Q: The target is bacterial pyridoxamine 5'-phosphate oxidase: MAKLTDAIKDLILNPVKEGAWTAQLGWIATVREDGAPNIGPKRSCRIYDDATLIWNENTAGEIMKDIERGSKVAIAFANWDKLDGYRFVGTAEVHKEGKYYDEAVEWAKGKMGAPKAAIVFHIEEVYTLKSGPNAGKRID

The starting binder is a nanobody, numbered sequentially along its chain: QVQLVETGGGLVQPGGSLRLSCTASGFTFSHKLVTWYRQAPGKQRELVAVIQVNVDYTNYTDSVRGRFTISRDNTKNMVYLQMNSLKPEDTAVYYCNVWDSNSWGQGTQVTVSS

The two are predicted to dock like this:
Amino acid sequence: MAKLTDAIKDLILNPVKEGAWTAQLGWIATVREDGAPNIGPKRSCRIYDDATLIWNENTAGEIMKDIERGSKVAIAFANWDKLDGYRFVGTAEVHKEGKYYDEAVEWAKGKMGAPKAAIVFHIEEVYTLKSGPNAGKRID
Amino acid sequence: QVQLVETGGGLVQPGGSLRLSCTASGFTFSHKLVTWYRQAPGKQRELVAVIQVNVDYTNYTDSVRGRFTISRDNTKNMVYLQMNSLKPEDTAVYYCNVWDSNSWGQGTQVTVSS
């Protein structure tokens, strides 16, 4: 099982020296029913634990529908200024109640409205996107 | 309503210690990234330390690494910044905040004077 390293956590969490903190934007890719790719950003995409990412679904759009059908999922975080990033491949599941949903509700307080669902992503593969000789290689 | 309150500042001599506390109302620190910042007169607010307990993650700006420790009290909705070996350049107003929040408290003044 792939686990998040401190370096990966630093990129995703993206602590900044000045001003309000802004996390790295996560981009979620799925496969549509017709086999074509689908991709969208999820501002709430974040670390749940060392093997798990989570995001809040407020619109319950096509990304969530693809996951409900059992789509494979890839997630990328990239930082232009650092020329660095990571791609994850794994599986996801939809939670409309229970501990993951409760965490998503708590996370949303003071930021946005209550989510329609929490999506839990289990990390299976990790790839570096750092510019250089290792770009695109699997590192888990 | 989300609010953050910083306490524990004061006047201390170089080499001394202080412990700052951050409390929140309207939410819990549970799975959130909590950050200490500081702002000296005439300067922009800068990162000091970060913690996210659910992923065993802490980090520090280089100038405080080894001297400051960020921590959380599991029995309270509180985050702490233990500041040891204080230097005059640590003089600032210290603020805590959470990821993706624009709500700032009044901060707590730390003054290190020789």

A: Every structure and outcome here is computed, and none is measured.

Q: How does T28F+Y57K alter the way the binder recognises the target?

A: Predicted recognition worsens. In the starting template, Thr28 in CDR1 hydrogen-bonds to target Glu106, while Tyr57 in CDR2 lies against target Lys9, Asp10 and Leu13 and hydrogen-bonds to Asp10. The variant has no reliable pose, and neither swap can be blamed alone.

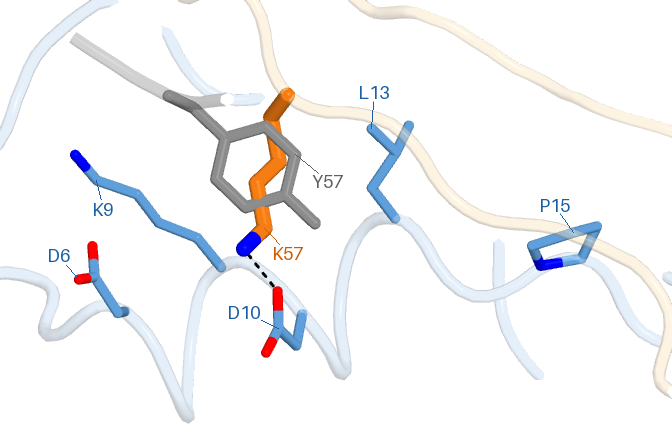
Y57K, with the old side chain gray, the new one orange, and target residues including Lys9, Asp10 and Leu13 blue. Here and below, any dashes link polar atoms that lie close in one sampled model; the text follows the consensus of the predictions, so the two can differ.

Q: Would you expect K32F+Y57S to destabilise the complex?

A: Yes, it is predicted to be much less stable. Binder Lys32 hydrogen-bonds to the backbone of target Glu106 and Trp107, which a phenylalanine side chain cannot do, and serine lacks Tyr57's ring. Either loss may matter, but the variant cannot be placed with confidence.

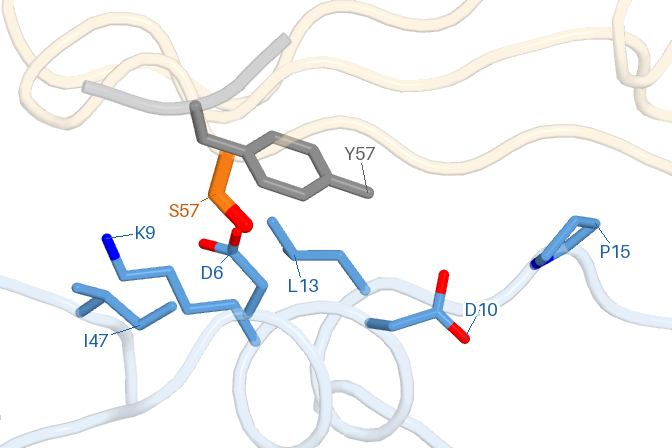
Y57S beside target Lys9, Asp10 and Leu13.

Q: Categorise L33P: affinity-enhancing, affinity-reducing or affinity-neutral.

A: Strongly affinity-reducing, by prediction. Binder Leu33 rests against target Leu13 and Trp21, and with proline no dependable pose emerges. Proline may remove hydrophobic contact or distort the CDR1 backbone.

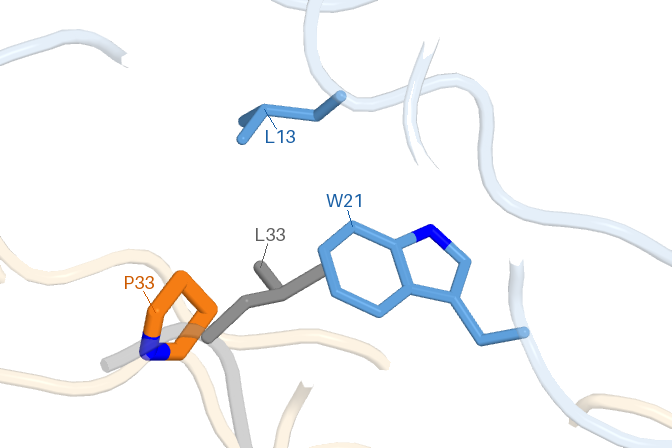
L33P laid onto the template's pose, near target Leu13 and Trp21.

Q: Briefly: Y57H+W99Y and binding?

A: Predicted binding improves greatly, and this becomes the template. Binder His57 keeps tyrosine's hydrogen bond to target Asp10 and its contacts with Lys9 and Leu13, and also reaches Asp6.

In CDR3, Trp99 lies against target Trp21, Ala23 and Trp107. Tyr99 keeps the Trp107 contact and a backbone hydrogen bond to target Lys111, while adding bonds to the backbone of target Gln24 and Arg43. A smaller ring with a hydroxyl may suit this partly polar site, though the pose shifts and the swaps share the credit.

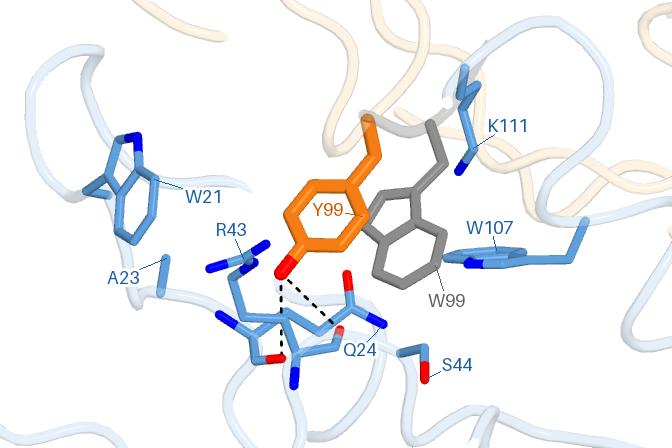
W99Y among target Trp21, Gln24, Arg43 and Trp107.

Q: Is Q52Y+D100Q a favourable change for binding?

A: No, it is predicted to be unfavourable. Binder Tyr52 reproduces glutamine's contacts with target Leu13 and Ile47. Neutral Gln100, however, loses Asp100's salt bridge to target Arg43 and its contact with Met112. The missing charge is a plausible cause, although the pose also moves.

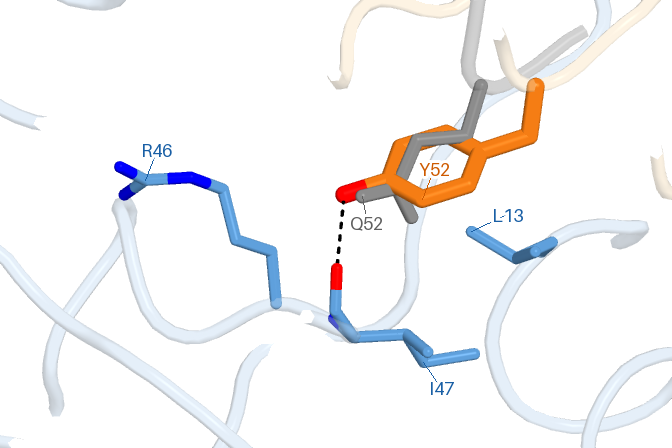
Q52Y beside target Leu13, Arg46 and Ile47.

Q: L33I: keep or toss, binding-wise?

A: Keep; predicted binding improves, and the template takes Ile33. Leucine here touches target Leu13 and Trp107, whereas isoleucine touches only Leu13, so the contacts do not explain the gain. Its beta-branched shape may suit the local backbone.

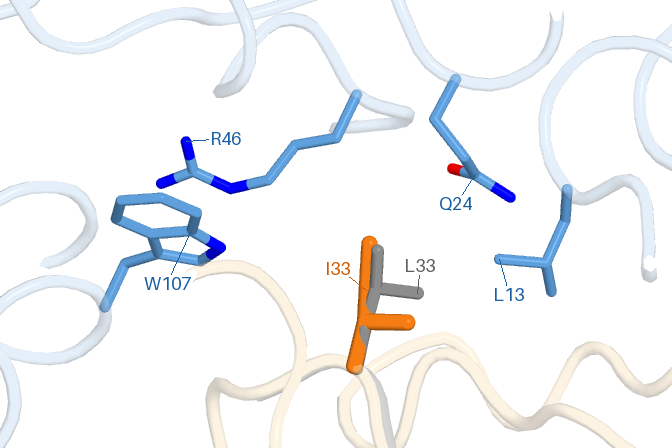
L33I near target Leu13 and Trp107.

Q: How does V50M+N59K alter recognition?

A: It worsens sharply in the prediction, leaving no trustworthy pose. Binder Val50 sits against target Leu13 and Pro15, and binder Asn59 hydrogen-bonds to the backbone of target Asp10 and Leu13. Longer side chains may crowd this patch or break those bonds.

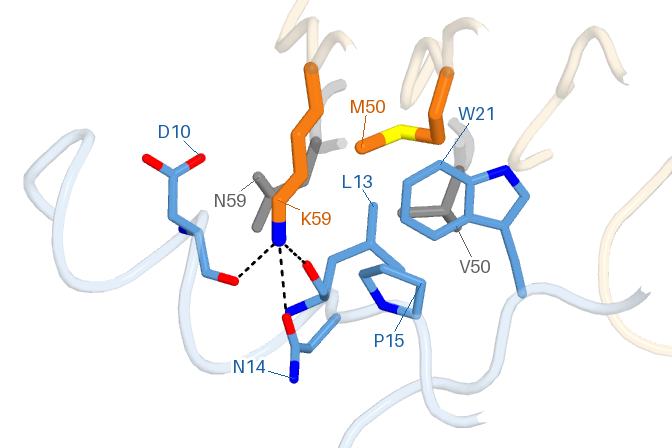
V50M+N59K near target Asp10, Leu13 and Pro15.

Q: Would you expect T28N+V55I to destabilise the complex?

A: No, predicted stability stays about the same, and the template is unchanged. Binder Thr28 now only grazes target Glu106, so Asn28 has little to lose by making no lasting contact. Binder Ile55 meets target Ile47 just as valine does.

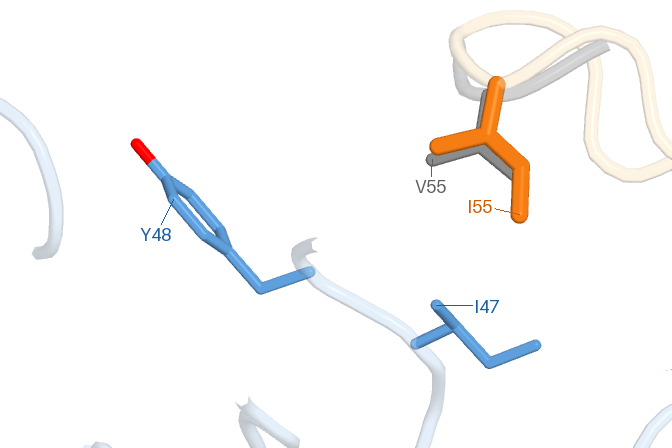
V55I beside target Ile47 and Tyr48.

Q: How would you categorise K32M+I33L for affinity?

A: As strongly reducing predicted affinity. Binder Met32 still touches target Trp107 but loses lysine's contact with Lys111 and its hydrogen bonds to the backbone of Glu106 and Lys109. Binder His31 also loses its bond to target Glu103. Leu33 retains target Leu13 but reverses a helpful swap, so methionine may not bear the whole cost.

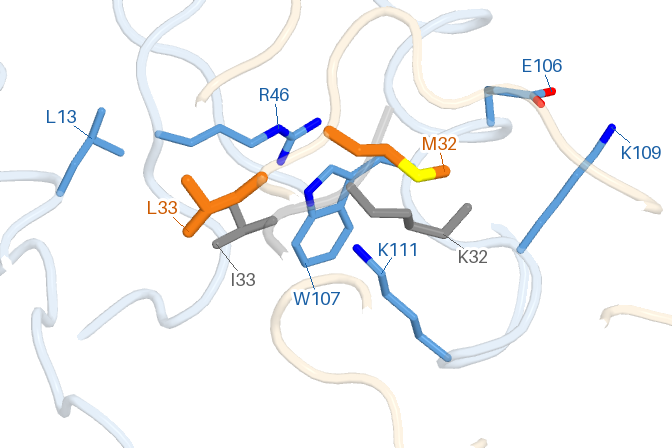
K32M+I33L near target Leu13, Glu106, Trp107 and Lys109.

Q: Briefly: G26N and binding?

A: Essentially no predicted effect, so the template stays. Binder Gly26 only brushes target Gly110, and Asn26 finds no steady partner, as might be expected at the interface's edge.

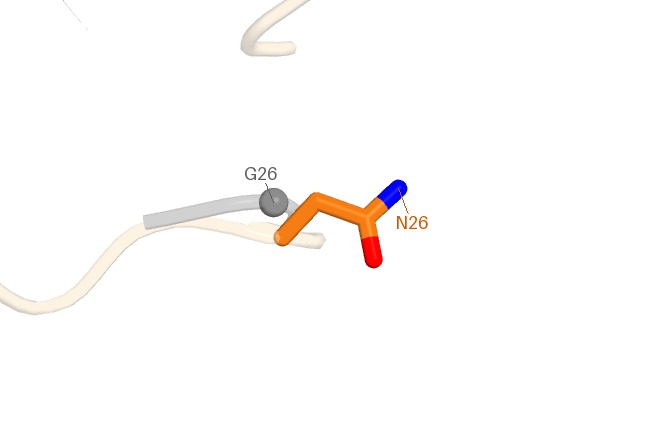
G26N, with no target residue close enough to draw.

Q: Is K32V+H57N favourable for binding?

A: No, it is predicted to be very unfavourable. Binder Val32 keeps target Trp107 but gives up lysine's hydrogen bonds. Binder Asn57 bonds to the backbone of target Lys9, losing histidine's bond to Asp10 and contact with Asp6. Either site could account for the decline.

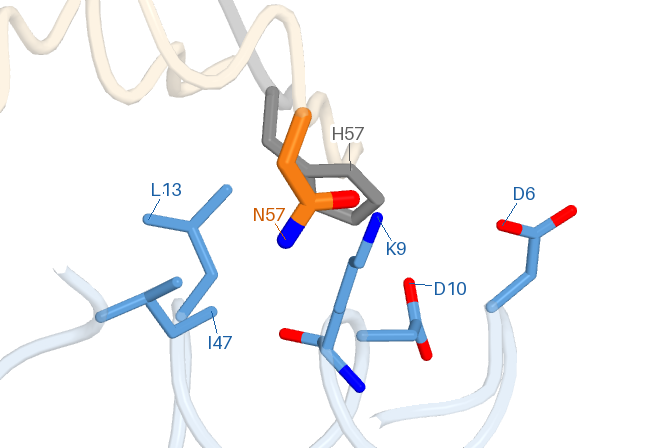
H57N beside target Asp6, Lys9, Asp10 and Leu13.

Q: K32G+S101N: keep or toss?

A: Keep; modelled binding improves, making this the template. Binder Gly32 loses lysine's hydrogen bonds and scarcely reaches target Trp107, while Asn101 touches target Lys111 as serine does. Meanwhile, binder Phe27 trades target Gly110 for Trp107 and Lys111, and binder Asp100 regains target Met112.

Lys32's bonds are therefore dispensable here. Glycine may give CDR1 room or flexibility that the larger replacements do not, but its effect cannot be separated from Asn101's.

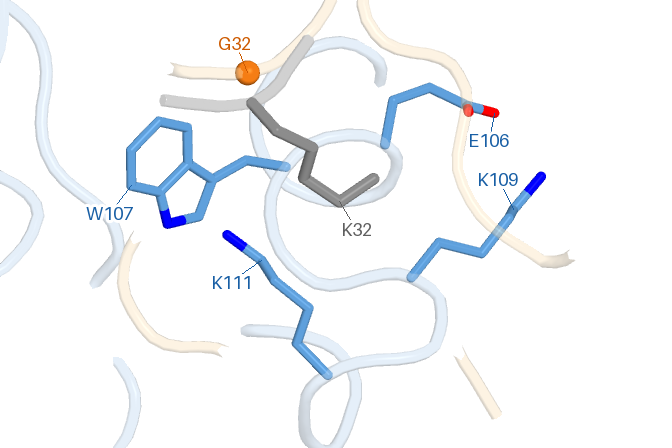
K32G near target Glu106, Trp107, Lys109 and Lys111.

Q: What does T58F+D100Q do to recognition?

A: Predicted recognition becomes much worse. Binder position 58 only skims target Asp10 and Leu13 with either side chain. Gln100 makes a backbone hydrogen bond to target Arg43 in place of the salt bridge, and binder Phe27 loses its new contacts. Both variants carrying D100Q fare worse, suggesting the charge matters, though neither isolates it.

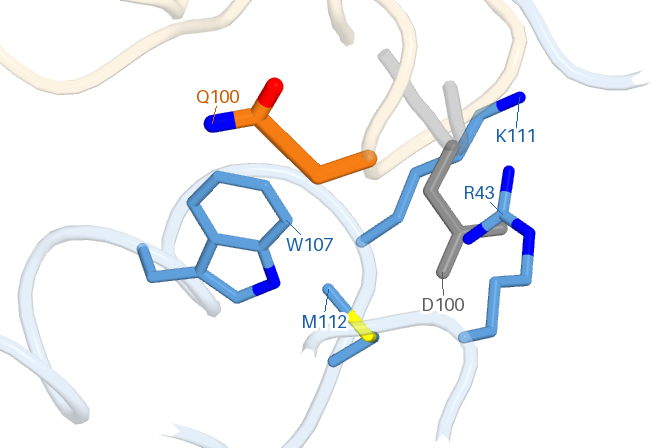
D100Q near target Arg43, Trp107 and Met112.

Q: Would G26A+F27L destabilise the complex?

A: Yes, that is the prediction. Binder Ala26 remains as peripheral as glycine, while Leu27 touches target Gly110 and Lys111 but loses Trp107. Leucine may be a poor substitute for contact between two aromatic rings.

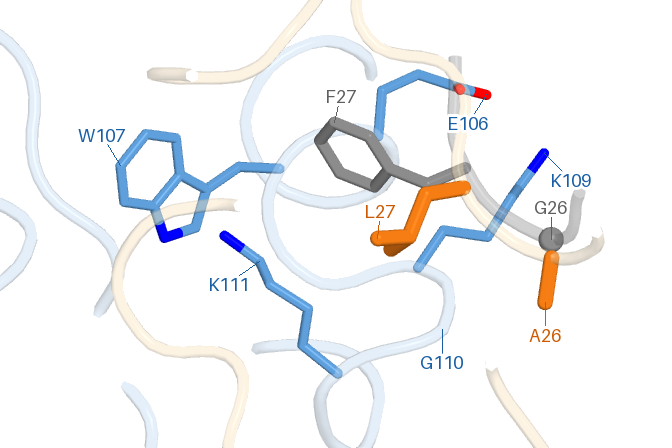
G26A+F27L near target Trp107, Gly110 and Lys111.

Q: Is G26S+F27D affinity-enhancing, affinity-reducing or affinity-neutral?

A: Affinity-reducing, as modelled. Binder Ser26 hardly reaches target Gly110, and Asp27 holds no steady contact where phenylalanine meets target Trp107 and Lys111. A short, charged side chain probably cannot cover that surface.

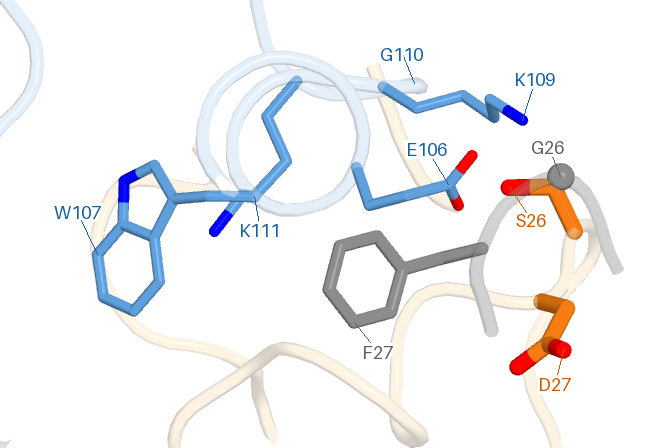
G26S+F27D near target Trp107, Gly110 and Lys111.

Q: Briefly: N59D and binding?

A: It impairs predicted binding. Binder Asp59 keeps target Pro15 but loses asparagine's hydrogen bonds to the backbone of Asp10 and Leu13. The shapes are alike, so the likely causes are the missing amide donor and a negative charge beside target Asp10.

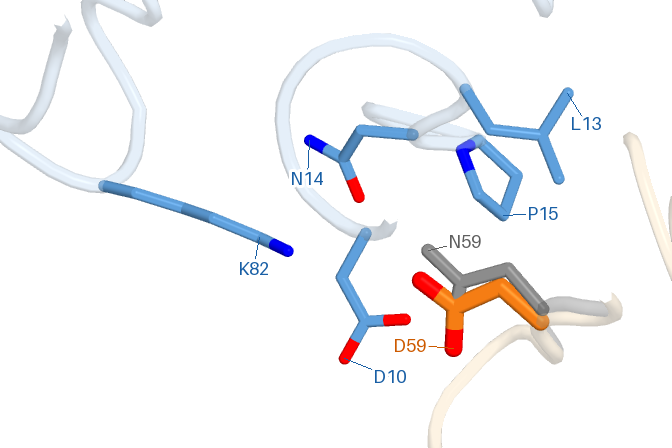
N59D beside target Asp10, Leu13 and Pro15.

Q: Which design comes out best overall?

A: The template carrying K32G+L33I+Y57H+W99Y+S101N, which has a confidently modelled interface and is predicted to bind far better than the start: QVQLVETGGGLVQPGGSLRLSCTASGFTFSHGIVTWYRQAPGKQRELVAVIQVNVDHTNYTDSVRGRFTISRDNTKNMVYLQMNSLKPEDTAVYYCNVYDNNSWGQGTQVTVSS

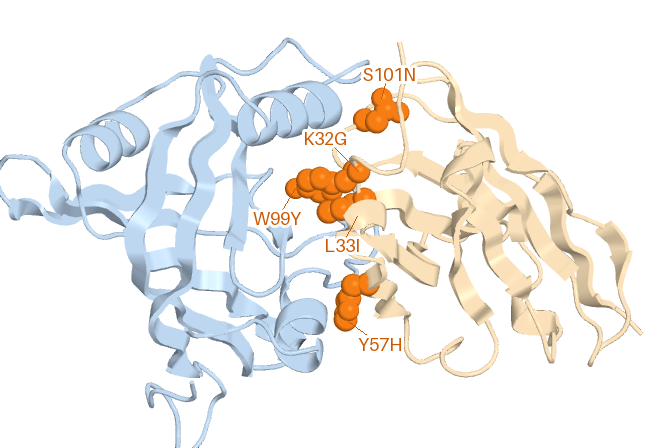
The final complex, with the target pale blue, the binder pale orange and side chains that differ from the start as orange spheres.

Q: What does this target want from a binder?

A: Around target Trp107 and Lys111, the predictions favour aromatic binder residues: Phe27, and Tyr99, which also bonds to the target backbone. They favour acidic Asp100 opposite target Arg43. Around target Leu13, they favour the binder's compact hydrophobic Ile33 and Val50, with His57 bonding to target Asp10 and neutral Asn59 bonding to the target backbone. Binder Gly32 and Asn101 are favoured as a pair, while positions 26, 28 and 55 tolerate some modest swaps.

The predictions disfavour proline at binder position 33 and aspartate at 59. On the less certain evidence of paired swaps, they also disfavour losing the ring at 27 or 57, neutralising 100, placing hydrophobic side chains at 32, and lengthening 50 and 59 together.